Mutating an antibody against proteasome assembly chaperone 3

The target is proteasome assembly chaperone 3 from Nitrososphaerota: MSSSDHRTIAVETENRKFDVKILKYENAFFISISEGPSRLGGMIISIGSGPSPSSSEIIPTRQDSLFLKLISQKMASEIRGLCIVSLSVQHELGAGPSKVLIEKITEAIRS

The starting antibody Fv, numbered sequentially along each chain: VH: EVQLVESGGGLVKPGGSLRLSCAASGFTFSDRYMNWVRQAPGKGLEWVGRIKDKLNGYPTDYAAPVKGRFTISRDDSKNTLYLQMNSLKSEDTAVYYCTTDLGNPFSKDDREYWGQGTLVTVSS VL: QSVLTQPPSVSGAPGQRVTISCTGSSSLIALFKTIYWYQQLPGTAPKLIIYGDYKRLSGVPDRFSASKSGPSASLAITGLQAEDEADYYCQSPDPNNLDTVVFGTGTKVTVL

A model of the two together, with the target as the first chain:
Amino acid sequence: MSSSDHRTIAVETENRKFDVKILKYENAFFISISEGPSRLGGMIISIGSGPSPSSSEIIPTRQDSLFLKLISQKMASEIRGLCIVSLSVQHELGAGPSKVLIEKITEAIRS
Amino acid sequence: EVQLVESGGGLVKPGGSLRLSCAASGFTFSDRYMNWVRQAPGKGLEWVGRIKDKLNGYPTDYAAPVKGRFTISRDDSKNTLYLQMNSLKSEDTAVYYCTTDLGNPFSKDDREYWGQGTLVTVSS
Amino acid sequence: QSVLTQPPSVSGAPGQRVTISCTGSSSLIALFKTIYWYQQLPGTAPKLIIYGDYKRLSGVPDRFSASKSGPSASLAITGLQAEDEADYYCQSPDPNNLDTVVFGTGTKVTVL
């Protein structure tokens, strides 16, 4: 029962390995994505609203800020609540890893 | 019972100004982000803009065609949303709806509410 | 401001299936953004019926279903009924400015 509220998945793509931890609340997700050591990094919060998306940076980052905004908005919309995403990676994700991460996280949340 | 009632619509000449109001009741108005959405007669929906809540400091965002001409404001003590429209053009002719969204995730009311709209006609 | 393109109209006889497409850009942003669907019955305000790409709001009949594959989204109505005659709009954040919103061009569903 409580395992559905806590998930850990491993994502491998383009010779990179990411650990993803997903905590689900009634009205929210908290998702941490780390490469290598288990660390928090750049962090954003989004509120899932119909016509009125909203994102705010908790810990600003120059790299991957678009990915953070997109995934947090998508997951906040999925639950119609809020989503906090943390990203700690060695290098910019790029399009390939970003796509795979969003797809795998979405699959995990919808299962 | 939730109600959103728009008012202030009417006929105005190009270049003129008009102020719309949206009176809210039946929910905690201060907890919600509020939007204006318009629909030209026989046409599709067009998002006009949004104002967030007090905790965020009431930031606004606007669609490009109205930015700089329209101003959204709210008075939480009166449960009222406003749309100030300046430099009106014929393409601003539409039914104007006020609507909510989820807004603050701590709100217990997560439904999206819409008013029935008020008609603005910009014509010489 | 970006465009979400929908067919102007679709039609079907009672009991048939109709499908409404909603297509945006093929950018990476379009792959991730969430699609919402609104129904507007004649003479009424729009009503949200689908959120989160595929989830029906409470009270929406299960003959309404939606999906999203990359930049393309689809709303299907099976078992078409006279009361389904309405305008339908998809909606999402604008990929060029994620703090703003765009509606699709709209589709009129006609029941024959």

All structures and binding effects here are predicted; none are measured.

Is VL F32I/L57P/V101I predicted to be a favourable change for binding? No, unfavourable. VL I32 keeps target L70 and I102 but loses the ring's contact with K99, and VL I101 holds target P51 without P53. VL P57 gives up only a faint touch on target R80. Thinner packing may explain the decline.

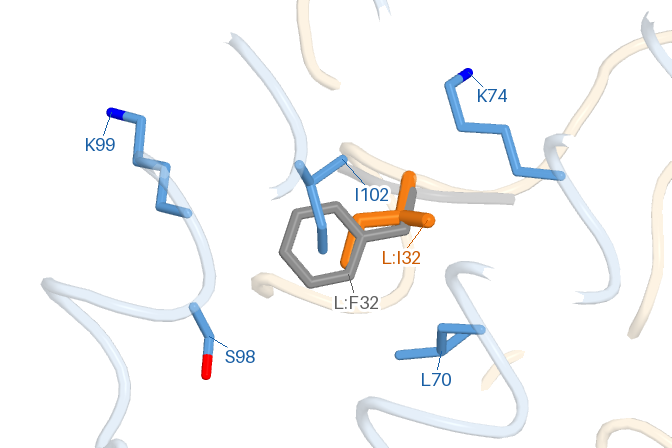
VL F32I near target L70, K99 and I102, with the old side chain gray, the new one orange and target residues blue. In every panel, a dashed line is a polar contact in that particular model; a bond that most other predictions lack is treated as absent in the text.

Does VH N35Y with VL Y54P/L98F hurt or help predicted binding? It hurts greatly, and no reliable pose emerges. VL Y54 had hydrogen-bonded to target E78, which proline's side chain cannot do. The new rings might also crowd target P51 and L70, but without a pose that is conjecture.

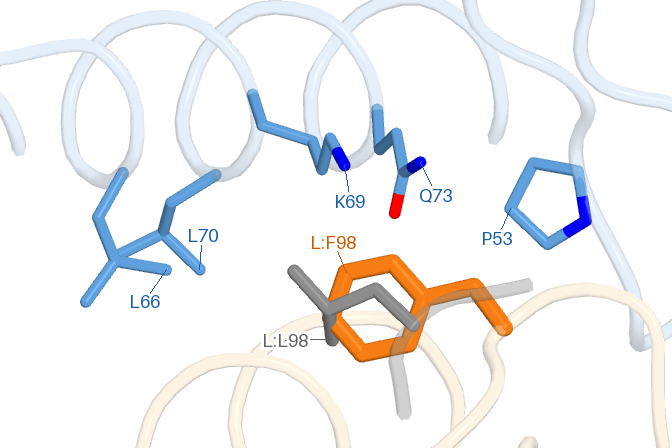
VL L98F near target L66, K69, L70 and Q73.

Is predicted binding lower or higher after VH L102V with VL L28R/P93V? Much lower. The shorter VH V102 no longer reaches target R80, and VL V93 leaves target P53. VL R28 loses leucine's packing against target A95 and K99, perhaps repelled by the lysine.

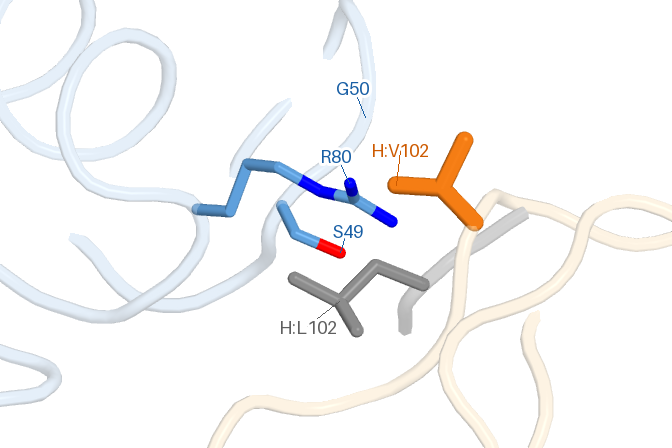
VH L102V near target S49, G50 and R80, with the old binder laid onto the new pose.

Would VL Y51P/Y54H be expected to raise or lower binding? Lower it, most likely. VL H54 hydrogen-bonds to target E78 and R110 but lacks tyrosine's packing on them, while framework P51 in VL loses target R80. Broad rings seem to suit these long, charged side chains.

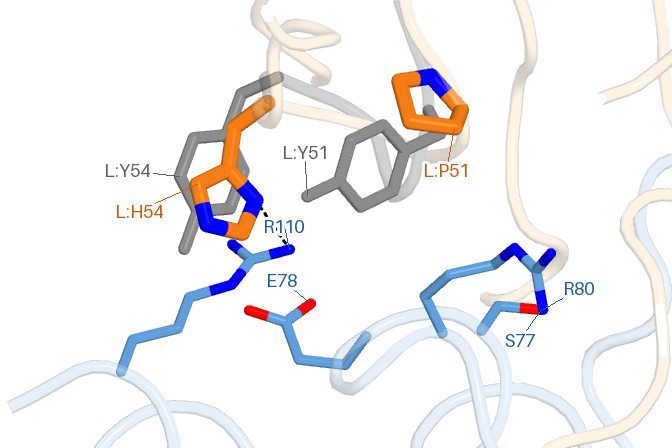
VL Y51P/Y54H near target S77, E78, R80 and R110.

Would you expect VH Y33D/P105V to loosen the antibody's hold? No, the modelled hold tightens, and this becomes the working design. VH D33 leaves target S54, and VH V105 packs against target N27 and G81, where proline covered I47, G81 and L82. The pose shifts, bringing VH K52 and N56 onto target S54, so the gain may come from repositioning.

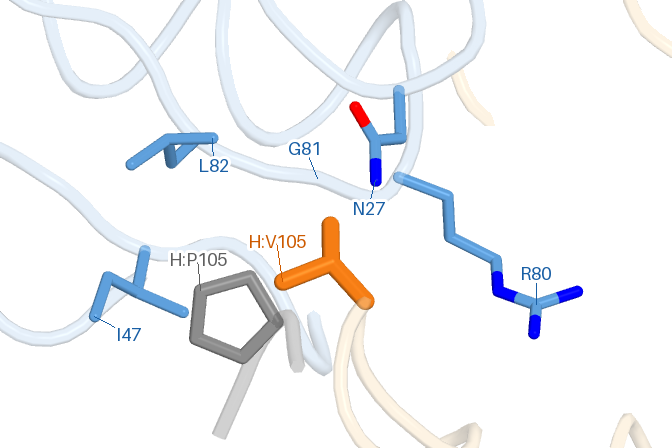
VH P105V near target N27, I47, G81 and L82.

Is VH K108D with VL T34S a favourable change? It is predicted to be about neutral, so the working design stays. VH position 108 has no lasting target contact with either charge. VL S34 trades packing on target S77 for a hydrogen bond to K74, while VH D110 loses its salt bridge to target R80.

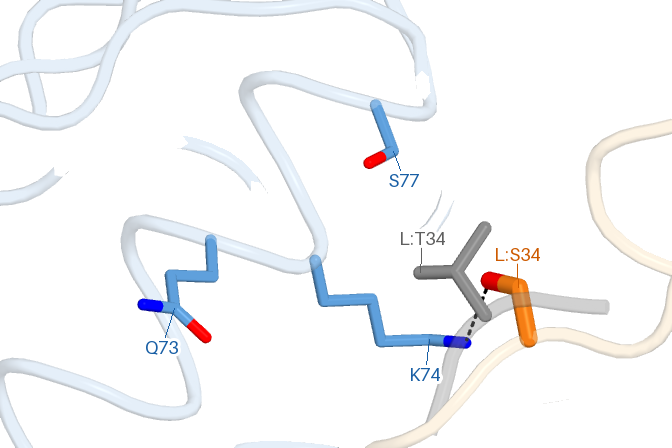
VL T34S near target Q73, K74 and S77.

Does VL Y36R/P93F hurt or help? It hurts predicted binding badly, leaving no dependable model of the complex. VL Y36 had rested against target G50 and P51, and VL P93 against that same proline. This loop may have little room for a new charge or a bulky ring.

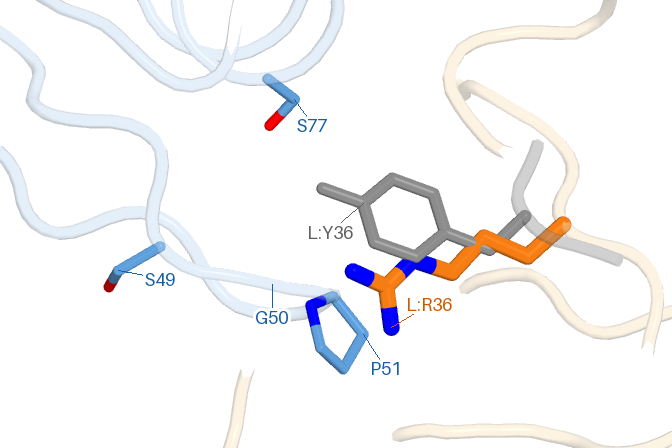
VL Y36R near target S49, G50, P51 and S77.

Is computed binding lower or higher after VH L102I/N104V with VL K33T? Higher, and all three mutations are carried forward. VH I102 keeps target R80, adds packing on S49 and G50, and makes backbone hydrogen bonds with S49 and R80. VH V104 covers target S49, R80 and G81, where asparagine only grazed S49. VL position 33 remains marginal. The branched side chains plausibly fit CDR-H3 more closely to these target loops.

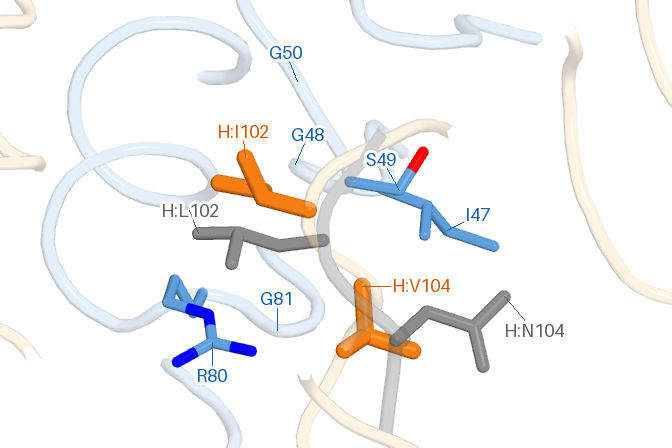
VH L102I/N104V near target S49, G50, R80 and G81.

Should VH D101G with VL D53Y raise or lower binding? The prediction is a steep drop. VL Y53 contacts target K74 and E78 but cannot replace aspartate's salt bridges to K74 and R110, and neighbouring VL Y54 loses its hydrogen bond to E78. VH G101 has no side chain to pack against target S49.

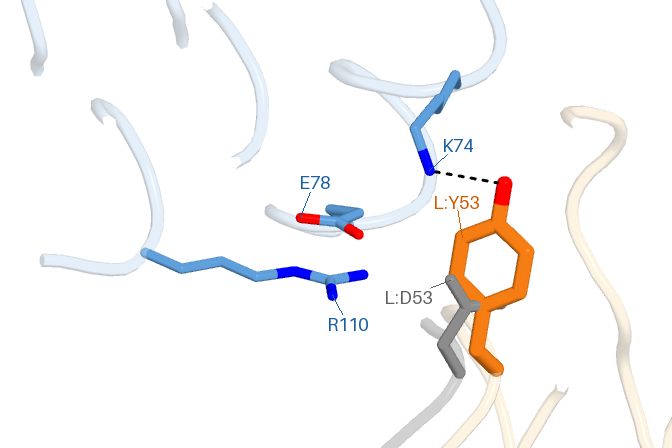
VL D53Y near target K74, E78 and R110.

Would VH G103F with VL D53N loosen the hold? Yes, in the model it loosens. VL N53 is close to aspartate in shape but loses the salt bridges, suggesting that charge matters here. VH F103 packs on target R80 in place of glycine's backbone hydrogen bond, and VH I102 loses its packing on target S49 and R80.

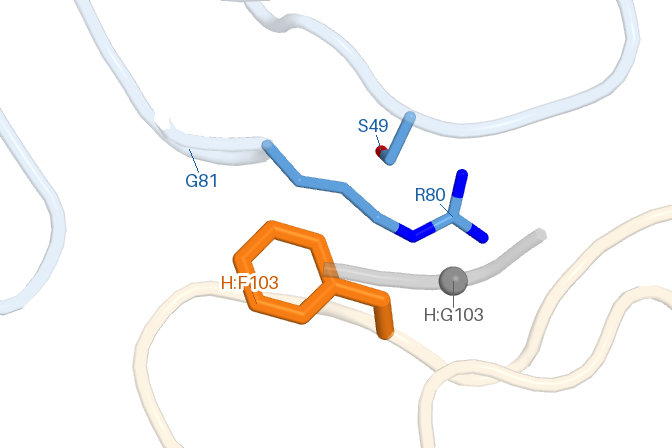
VH G103F near target S49, R80 and G81.

Is VH D33Y/R111E with VL T34S favourable for binding? Yes, by prediction, and the variant becomes the working design. The restored VH Y33 now packs against target I47, a nonpolar partner better suited to a ring than to aspartate. VH E111 only brushes target R80, though removing a positive charge nearby may help. VL S34 trades packing on target S77 for light contacts. No single mutation can be credited.

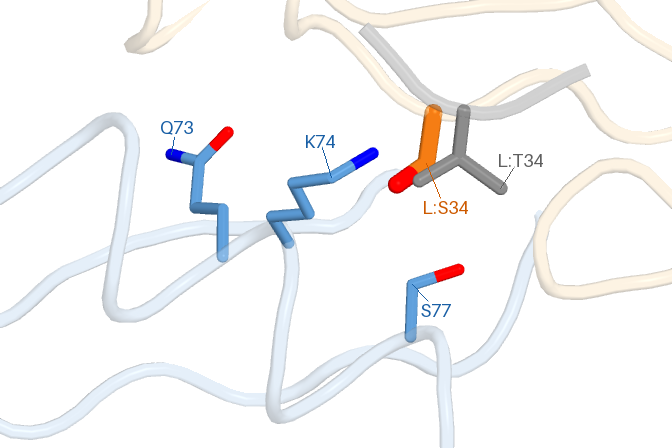
VL T34S near target Q73, K74 and S77.

Does VH K52Q with VL D53I/V101T hurt or help? It hurts the predicted binding considerably. VH Q52 loses lysine's hydrogen bonds to target S55 and S56, and VL I53 cannot pair with the charges of target K74 and R110. These losses appear to outweigh a new hydrogen bond from VL T101 to the backbone of target P51.

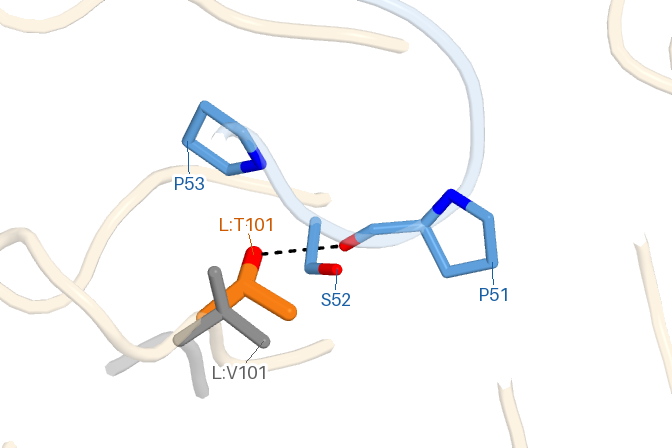
VL V101T near target P51, S52 and P53.

Is modelled binding lower or higher after VH D110W with VL Y54Q/L98F? Far lower. VH W110 reaches target N27 but gives up the salt bridge to R80. VL Q54 retains little of tyrosine's hold on target E78 and R110, and VL F98 loses target L66 and the backbone hydrogen bond to Q73.

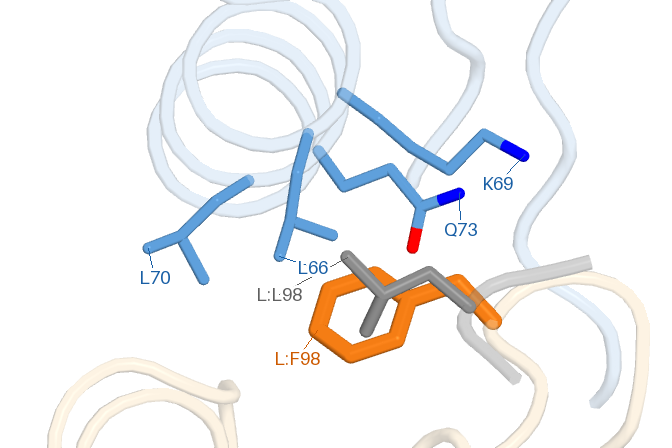
VL L98F near target L66, K69, L70 and Q73.

Would VH I102L with VL T33K/S34T be expected to raise or lower binding? Lower it sharply, most likely. All three restore starting residues. VH L102 packs on target R80 instead of I47 and G81, VL T34 regains target S77, and VL K33 stays marginal. Elsewhere, VL I29 loses target L66 and L70, so small changes may disturb packing across the interface.

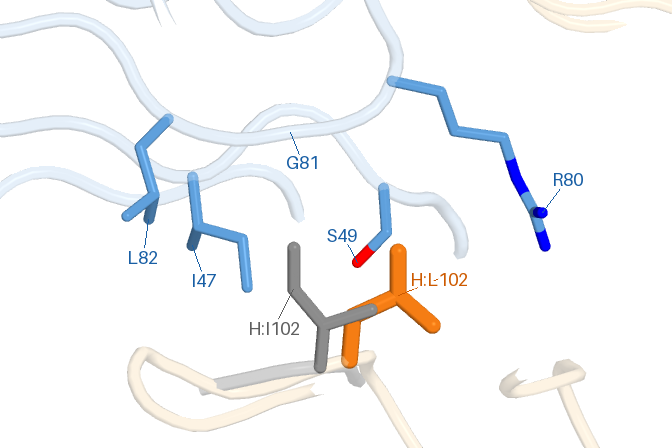
VH I102L near target I47, S49, R80 and G81.

Would you expect VH Y33R with VL L57E/D99H to loosen the hold? Yes, it is predicted to loosen markedly. VH R33 still packs on target I47, and VL E57 replaces packing on target R80 with a salt bridge. VL H99 reduces a salt bridge with target K69 to a hydrogen bond, and VL L98 loses target L66. These contacts only partly explain so large a decline.

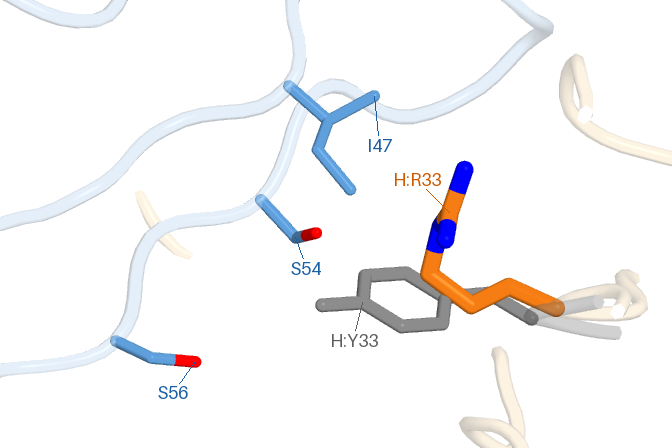
VH Y33R near target I47, S54 and S56.

The best design carries VH L102I/N104V/P105V/R111E and VL K33T/T34S. Its modelled interface is confident, and it is predicted to bind far better than the start: VH: EVQLVESGGGLVKPGGSLRLSCAASGFTFSDRYMNWVRQAPGKGLEWVGRIKDKLNGYPTDYAAPVKGRFTISRDDSKNTLYLQMNSLKSEDTAVYYCTTDIGVVFSKDDEEYWGQGTLVTVSS VL: QSVLTQPPSVSGAPGQRVTISCTGSSSLIALFTSIYWYQQLPGTAPKLIIYGDYKRLSGVPDRFSASKSGPSASLAITGLQAEDEADYYCQSPDPNNLDTVVFGTGTKVTVL

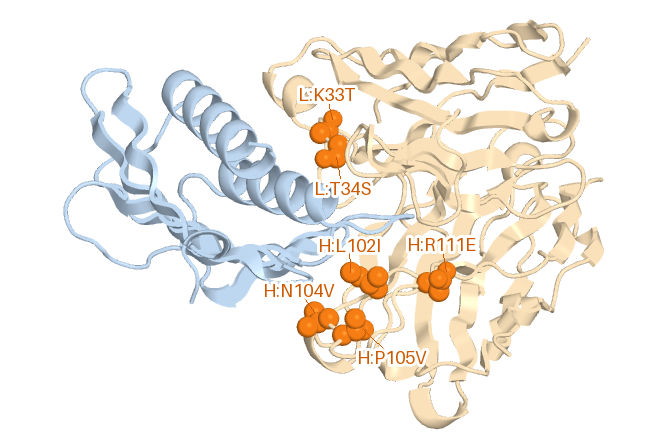
The final complex, with the target pale blue, the antibody pale orange and side chains that differ from the start as orange spheres.

The predictions favour a close fit around the target's I47 to S56 stretch. That means tyrosine at VH 33 and isoleucine at VH 102 against I47, valine at VH 104 and 105, and VL Y36 and P93 along the loop. VH R50, K52 and D101 supply hydrogen bonds to the target's serines.

On the target's helices, the predictions favour nonpolar VL L28, I29, F32 and L98 over L66, L70, A95 and I102, and the VL Y54 ring across E78 and R110. The target's basic residues call for acidic partners: VL D53 for K74 and R110, VL D99 for K69, and VH D110 for R80.

The changes to avoid are removing those charges, replacing VL Y54, putting proline into the VL 51 to 57 stretch, and adding bulk beside the target's P51 loop or at VL 98. Every variant combines mutations, so these preferences are inferences, best supported at VL 53 and 54, where each replacement tried accompanies weaker predicted binding.